The starting design was a 71-residue helical minibinder that lay with its second and third helices against a short helix and the flanking loops of its target, a bacterial thioredoxin.

Target sequence: MIELTKENFEQEVHQSKGVTFVDFWSDGCVPCKQLMPDVHAMAERHAGKAKFCSFNIDGARRVAMKEQVLGLPTMLIYIDGERKDSVTGSDLTINQIEEMVKKYI

Starting binder sequence: DNESKEDERLLKELVKKALEFLKNNPDASYQTMIRALRRMVDDAARKNGLSEKQAERLYIRLVERIADYLD

This is the structural model for those sequences.
């Protein structure tokens, strides 16, 4: 997965064509970290069908807030750089995440 | 017009509350911050008779206003 930063977010997400998936997480988010291995495995299963990105927001709270990340864990789908879909919640499962991704690939 | 003025006044009050929260809680996690902002909006919406849609719009505006004060 591509590691996003506040410096590359615009280029990698908003200027990207096709399907872009972003996993928003923080060091203090236990459910985010528990999902991480499964999210990485899912990204590998669908490699080439979408751009899969990961974003640690601890140093980039402004960017997360401007993208309307209103809770964690949050997974966003962008189509041609525009926000299209999301799933959020502390009880979020990999099945829910992958079901969302499959709608667009 | 009168609704628009009241909405802007309410947003200003919420921004003030949100900034005080950030000042008083410098170590708050992103989750804690977002939850507190949501609670402030929900309380204000209840007190002012706002619909669920109006409250959600107010929340998004609050988030947009305070984002510029973050790192």
């Amino acid at each position: 997965m591509i590691e996003l930063t506040k410096e590359n977010f615009e280029q990698e997400v908003h200027q990207s064509k096709g399907v872009t998936f972003v996993d928003f997480w923080s060091d203090g988010c236990v459910p985010c970290k528990q999902l991480m291995p499964d999210v990485h495995a899912m990204a590998e299963r669908h490699a080439g069908k979408a751009k899969f990105c990961s974003f640690n927001i601890d140093g980039a709270r402004r960017v997360a807030m401007k993208e309307q990340v209103l809770g964690l864990p949050t997974m966003l789908i962008y189509i041609d750089g525009e926000r299209k879909d999301s799933v959020t919640g502390s009880d979020l499962t990999i099945n829910q995440i992958e079901e969302m991704v499959k709608k667009y690939i | 017009d009168n609704e628009s003025k009241e909405d802007e006044r309410l947003l200003k009050e919420l921004v003030k509350k949100a900034l005080e929260f950030l000042k008083n809680n410098p170590d708050a996690s992103y989750q804690t911050m977002i939850r507190a902002l949501r609670r402030m909006v929900d309380d204000a919406a209840r007190k002012n008779g706002l619909s669920e849609k109006q409250a959600e719009r107010l929340y998004i505006r609050l988030v947009e206003r305070i984002a510029d004060y973050l790192d």

All structures and effects on binding described here were computed, so they are plausible guesses rather than measurements.

From the binder's second helix, Tyr30 nestled among target Ile57, Arg61, Ala64, Met65 and Val69, while Gln31 met target Leu72. Binder Met33, Val63, Ile66, Ala67 and Leu70 gathered around target Met65. The target has a Leu70 of its own, which lay against binder Ile34 and Tyr59. Near the binder's end, Asp68 and Asp71 formed salt bridges with target Lys66 and Arg61, respectively.

Each trial made one swap in the working design, meaning the best design found up to that point.

## Trial 1: Asp71 to Trp

Incorporating Asp71 to Trp was predicted to reduce affinity. The binder's terminal aspartate had paired with target Arg61, whereas the tryptophan variant could not be placed reliably. Losing the charge pair was a plausible cause, and the swap was dropped.

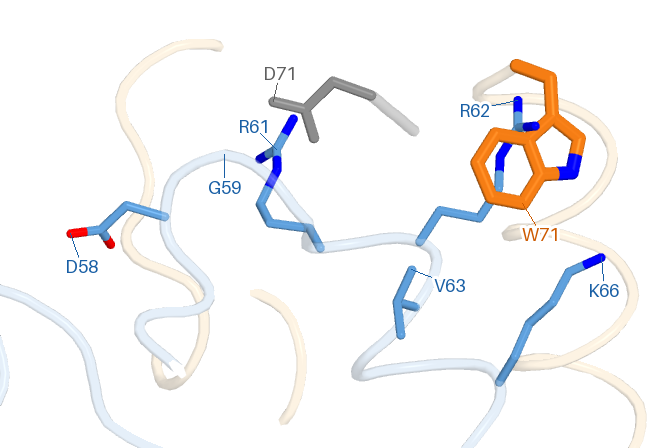
Asp71 to Trp, laid onto the earlier design's pose, with the old side chain in gray, the new one in orange and target residues, including Arg61 and Arg62, in blue. Throughout, dashed lines are the polar contacts of just the one model drawn; some don't hold up in repeat predictions, and the text doesn't count them.

## Trial 2: Lys5 to Ala

According to the structural model, Lys5 to Ala left binding essentially unaffected. Neither residue made lasting contact with the target from the first helix. Binder Asp71 gained a hydrogen bond to the backbone of target Arg61 without evident benefit, and Lys5 stayed.

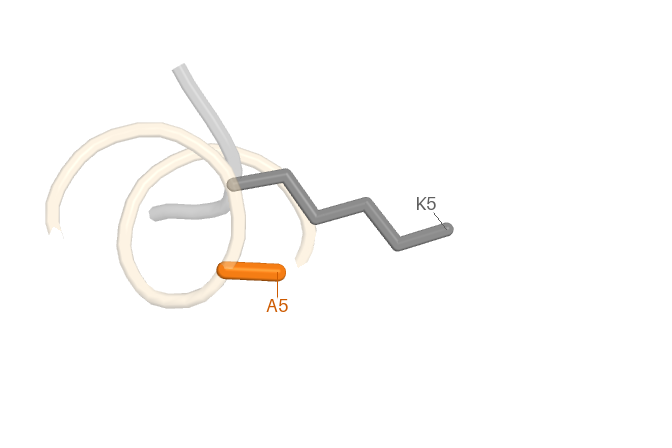
Lys5 to Ala, with no target residue near enough to draw.

## Trial 3: Ile60 to Leu

With Ile60 to Leu, the binder's modelled hold on the target tightened. On the third helix, isoleucine had grazed target Gln68, and leucine brushed target Leu70 as well. Moving the side chain's branch outward may have improved the fit, though such light contacts explained little. The swap entered the working design.

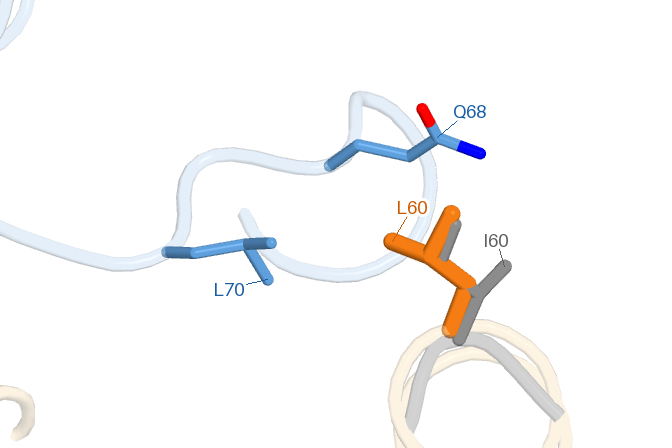
Ile60 to Leu beside target Gln68 and Leu70.

## Trial 4: Ile34 to Lys

The complex bearing Ile34 to Lys was likely far looser than that of the working design. Isoleucine on the second helix had rested against target Leu70, but lysine yielded no dependable arrangement. A charge was presumably costly to bury against this hydrophobic surface. Ile34 was kept.

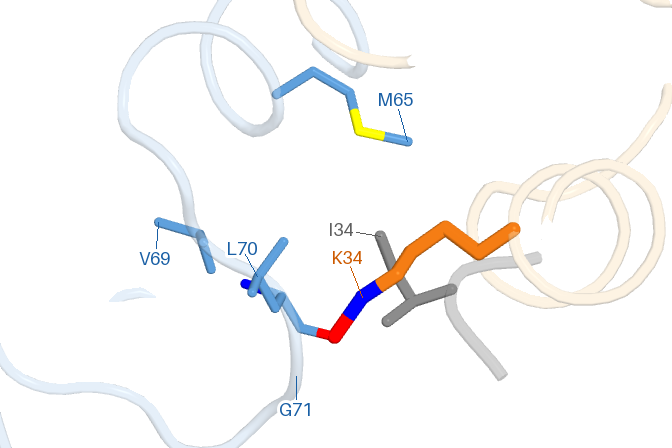
Ile34 to Lys with target Met65, Val69, Leu70 and Gly71.

## Trial 5: Leu70 to Asp

Swapping binder Leu70 to Asp was expected to lower affinity. From the binder's tail, leucine had contacted target Arg61, Arg62 and Met65, while the variant's placement was uncertain. Despite the nearby positive charges, this spot seemed to need nonpolar packing, so leucine remained.

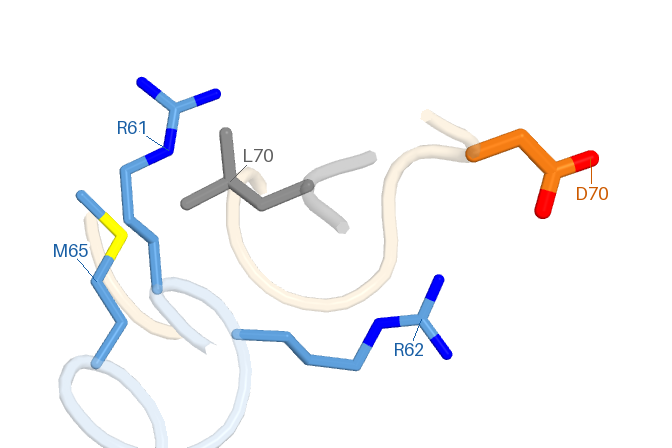
Binder Leu70 to Asp, overlaid on the earlier pose, with target Arg61, Arg62 and Met65.

## Trial 6: Gln31 to Asn

In the model, Gln31 to Asn greatly increased binding. Glutamine still lay against target Leu72 but no longer made the hydrogen bond to its backbone seen in the starting design. Asparagine made both contacts, perhaps because a side chain one carbon shorter positioned its amide more firmly. The swap was carried forward, although binder Asp71 lost its salt bridge with target Arg61.

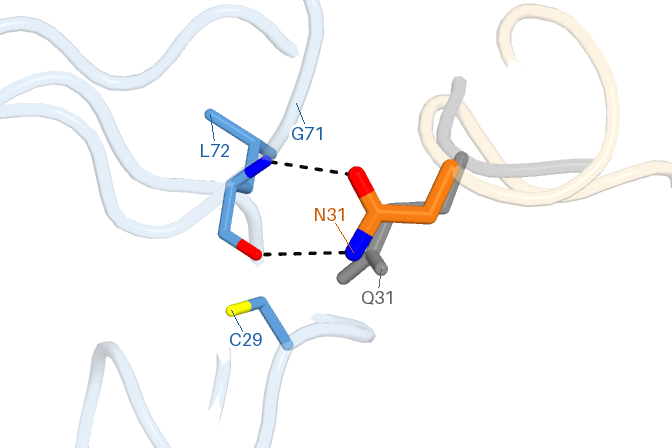
Gln31 to Asn near target Cys29, Gly71 and Leu72.

## Trial 7: Leu37 to Lys

With Leu37 to Lys, the predicted grip loosened sharply. Leucine on the second helix had only skimmed target Met65. Lysine pressed against it, while binder Ile66 and Ala67 lost their packing there. A charged residue had apparently displaced better nonpolar partners, and the swap was discarded.

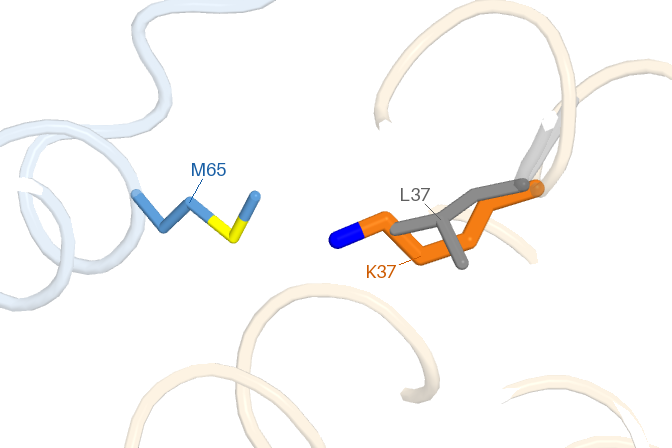
Leu37 to Lys next to target Met65.

## Trial 8: Tyr30 to Met

The complex carrying Tyr30 to Met was predicted to be much looser than the working design's. Tyrosine had spanned a broad patch from target Ile57 to Leu72 and hydrogen bonded to the backbone of target Met65 and Val69. Methionine, lacking both ring and hydroxyl, probably could not fill that role and found no convincing position. Tyr30 stayed.

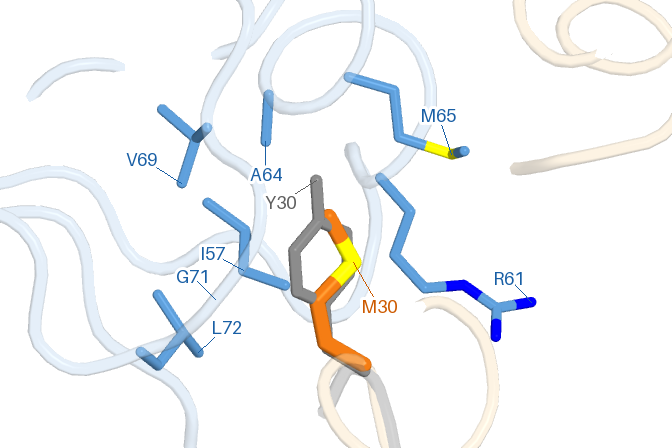
Tyr30 to Met among target residues including Ile57, Arg61, Met65 and Val69.

## Trial 9: Ala28 to Trp

Introducing Ala28 to Trp reduced the computed affinity. In the loop before the second helix, both residues made only glancing contact with target Arg61, so the contacts did not explain the loss. The swap was set aside.

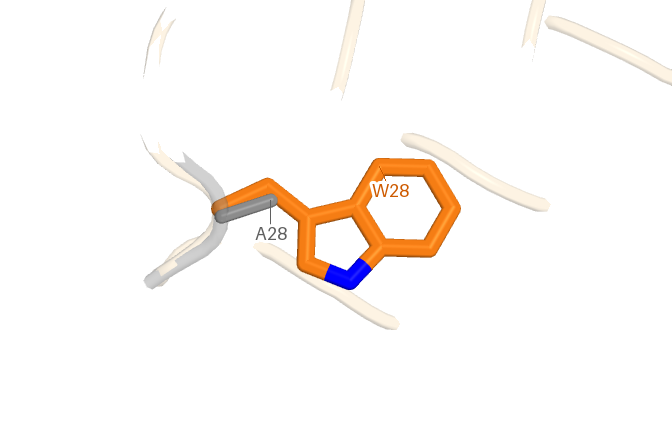
Ala28 to Trp, with no target residue within drawing range.

## Trial 10: Ala28 to Ile

By the model's account, Ala28 to Ile left binding about the same. The isoleucine's backbone formed a hydrogen bond to target Arg61, which alanine had merely brushed, but binder Tyr30 lost its packing against target Met65. The changes may have cancelled, and alanine was retained.

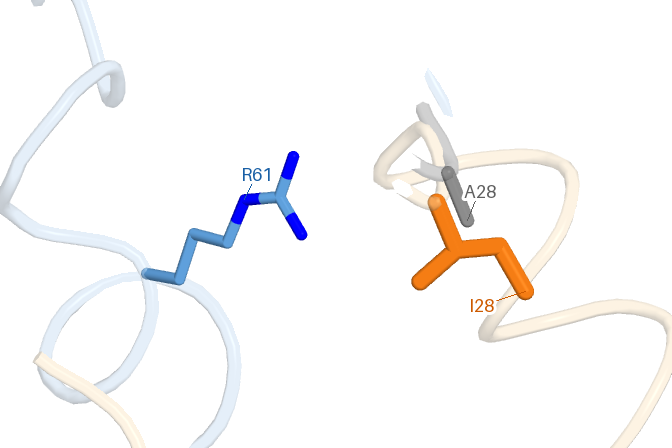
Ala28 to Ile beside target Arg61.

## Trial 11: Ala67 to Gly

With Ala67 to Gly, the binder's modelled hold weakened. Alanine on the third helix had sat against target Met65 and Lys66, which glycine scarcely reached. Binder Tyr30 and Asp68 also lost hydrogen bonds, although Leu60 drew closer to the target. The methyl group probably supplied both packing and helix stability, and it was kept.

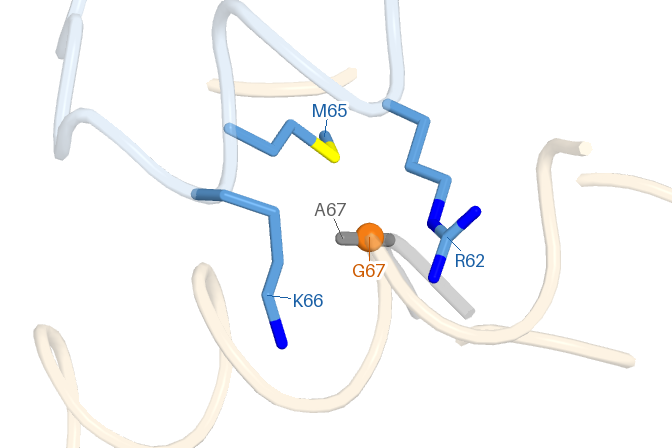
Ala67 to Gly facing target Arg62, Met65 and Lys66.

## Trial 12: Leu70 to Val

With binder Leu70 changed to Val, the modelled complex was likely tighter than before. Valine kept leucine's packing against target Arg61, Arg62 and Met65, though not its backbone hydrogen bond to Arg62. Binder Leu60 settled onto target Leu70, and binder Asp68 traded a backbone hydrogen bond for a salt bridge with target Arg62. Binder Tyr30 lost its hydrogen bond to target Met65.

Unlike aspartate, valine preserved the nonpolar surface, and its smaller size may have let the helix seat better. It joined the working design.

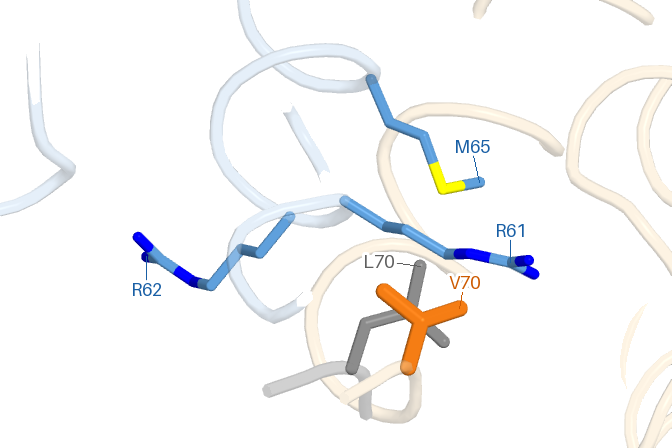
Binder Leu70 to Val against target Arg61, Arg62 and Met65.

## Trial 13: Ala67 to Gly, alongside Val70

Incorporating Ala67 to Gly into this new working design was predicted to cut affinity steeply. Alanine now fitted against target Arg62 as well as Met65 and Lys66, while glycine offered only a backbone hydrogen bond to Arg62. Binder Asp68 lost its salt bridge to that arginine, though binder Asp71 gained one with target Arg61. The methyl group seemed to matter more in this setting, and again it stayed.

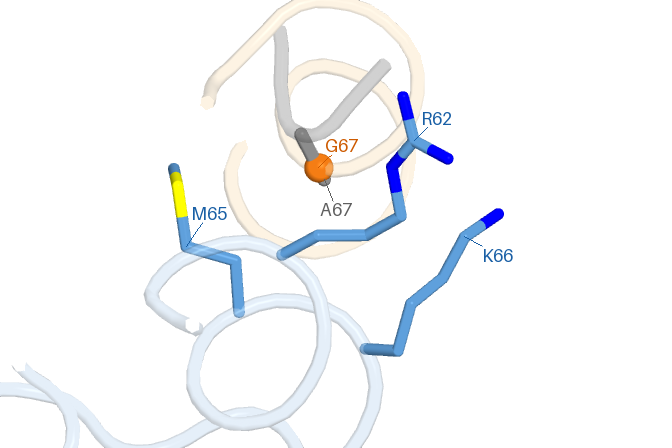
Ala67 to Gly with target Arg62, Met65 and Lys66.

## Trial 14: Glu64 to Lys

According to the model, Glu64 to Lys made little difference to binding. Glutamate on the third helix had lightly touched target Lys66, and the new lysine found no steady partner. Indifference to a charge reversal suggested that the pairing had contributed little. The swap was not adopted.

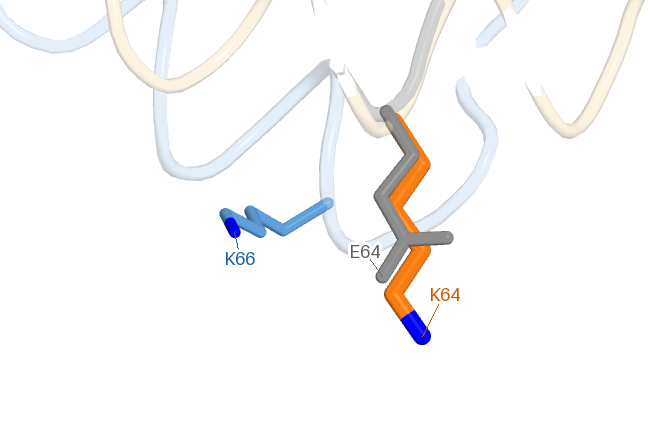
Glu64 to Lys near target Lys66.

## Trial 15: Tyr59 to Arg

With Tyr59 to Arg, the predicted hold loosened. Tyrosine on the third helix had leaned on target Leu70, which arginine hardly touched, and binder Asp68 lost its salt bridge with target Lys66. An aromatic ring presumably suited the leucine better than a flexible, charged chain. Tyr59 remained.

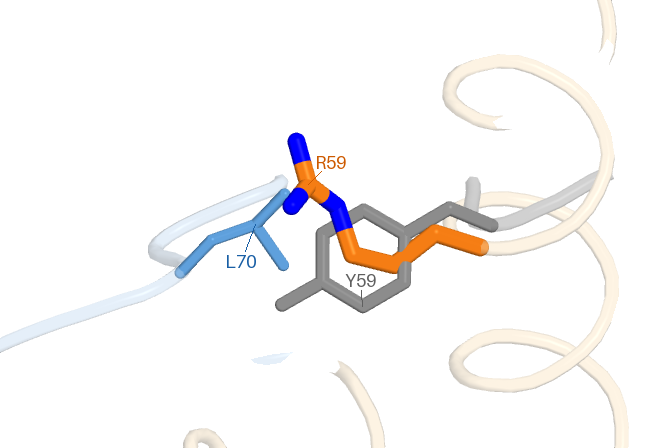
Tyr59 to Arg beside target Leu70.

## Trial 16: Arg65 to Lys

The complex bearing Arg65 to Lys was computed to be about as tight as the working design's. Neither residue engaged the target consistently from this third-helix position, and the charge was conserved. The working design was left alone.

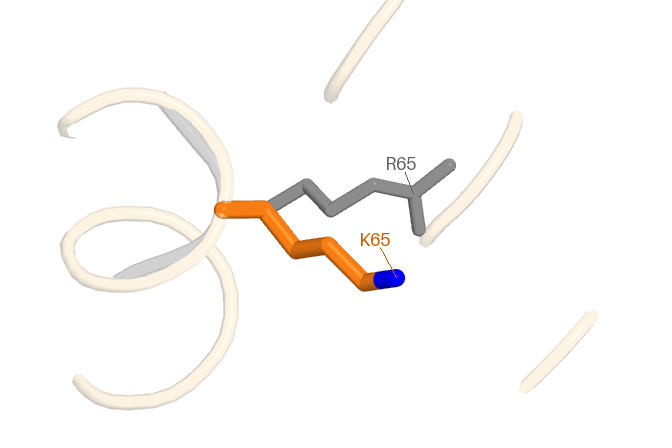
Arg65 to Lys, with no target residue close enough to show.

## Trial 17: Asp71 to Phe

Swapping Asp71 to Phe was expected to reduce affinity. Aspartate now lay against target Gly59, Ala60 and Arg61 and hydrogen bonded to the backbone of Arg61 and Arg62. Phenylalanine made only a backbone-to-backbone bond with Arg61. Nearby binder residues gained backbone bonds to target Arg62, but binder Asp68 lost its salt bridge there. The gains apparently fell short, and the swap was dropped.

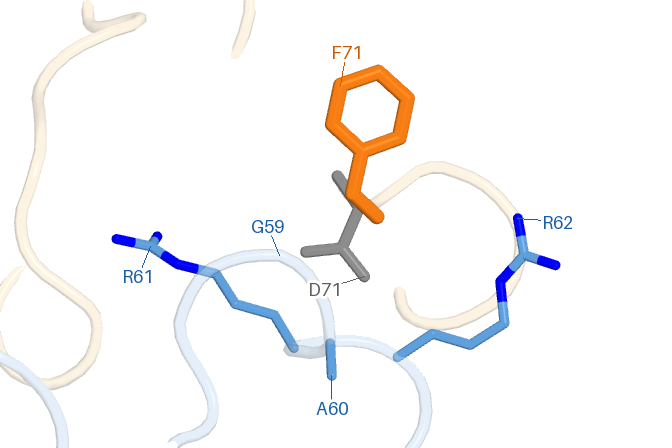
Asp71 to Phe with target Gly59, Ala60, Arg61 and Arg62.

## Trial 18: Asp71 to Trp, alongside Val70

In the structural model, Asp71 to Trp decreased binding, as it had in the starting design. The aspartate's contacts gave way to a bond between the tryptophan's backbone and that of target Arg61. Both aromatic replacements thus pointed to a preference for a small, acidic side chain, and Asp71 stayed.

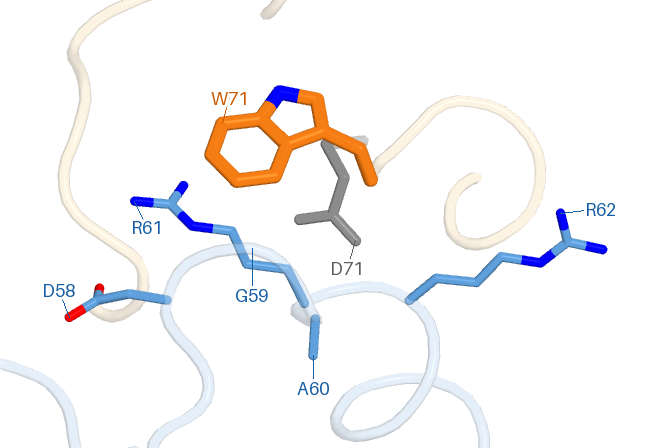
Asp71 to Trp beside the target stretch from Asp58 to Arg62.

## Trial 19: Met33 to Leu

With Met33 to Leu, the computed hold was essentially unchanged. Either side chain reached target Met65 from the second helix, suggesting that both supplied adequate nonpolar surface. Binder Val70 gained a backbone hydrogen bond and Asp71 a salt bridge, both with target Arg61, but with no clear advantage. Met33 was kept.

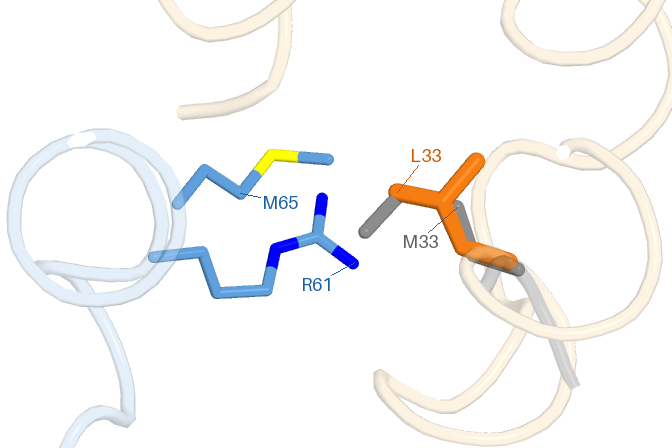
Met33 to Leu with target Arg61 and Met65.

## The final design and what the target favored

The best design came from trial 12 and combined Ile60 to Leu, Gln31 to Asn and Leu70 to Val. It was predicted to bind far better than the starting design, and its interface was modelled with confidence.

Final binder sequence: DNESKEDERLLKELVKKALEFLKNNPDASYNTMIRALRRMVDDAARKNGLSEKQAERLYLRLVERIADYVD

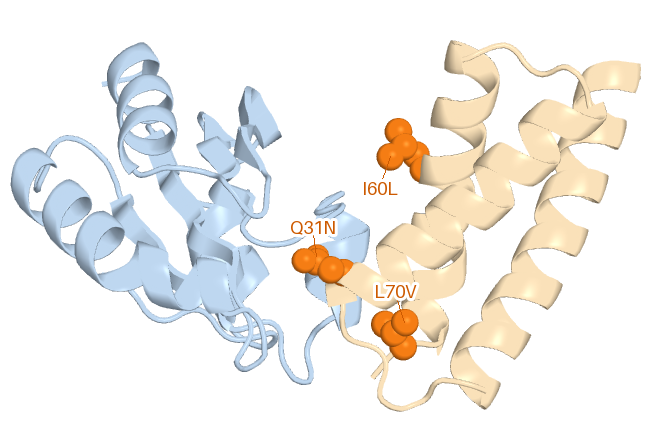
The whole final complex, with the target in pale blue, the binder in pale orange and the side chains that differ from the start as orange spheres.

The predictions favored a nonpolar cover over target Met65 and Leu70. Binder Met33, Val63, Ile66, Ala67 and Val70 surrounded the methionine, while Ile34, Tyr59, Leu60 and Val63 met the leucine. Shape mattered within this cover: leucine surpassed isoleucine at binder position 60 and valine surpassed leucine at 70, whereas position 33 accepted methionine or leucine.

They also favored side chains able to bond to the target's backbone: an aromatic tyrosine at binder position 30, a short amide at 31 and an aspartate at 71. Binder Asp68 added a negative charge facing target Arg62 and Lys66, though it was never itself swapped.

The changes to avoid, by these predictions, were charged residues at binder positions 34, 37, 59 and 70, methionine at 30, glycine at 67, tryptophan at 28 and large aromatic rings at 71.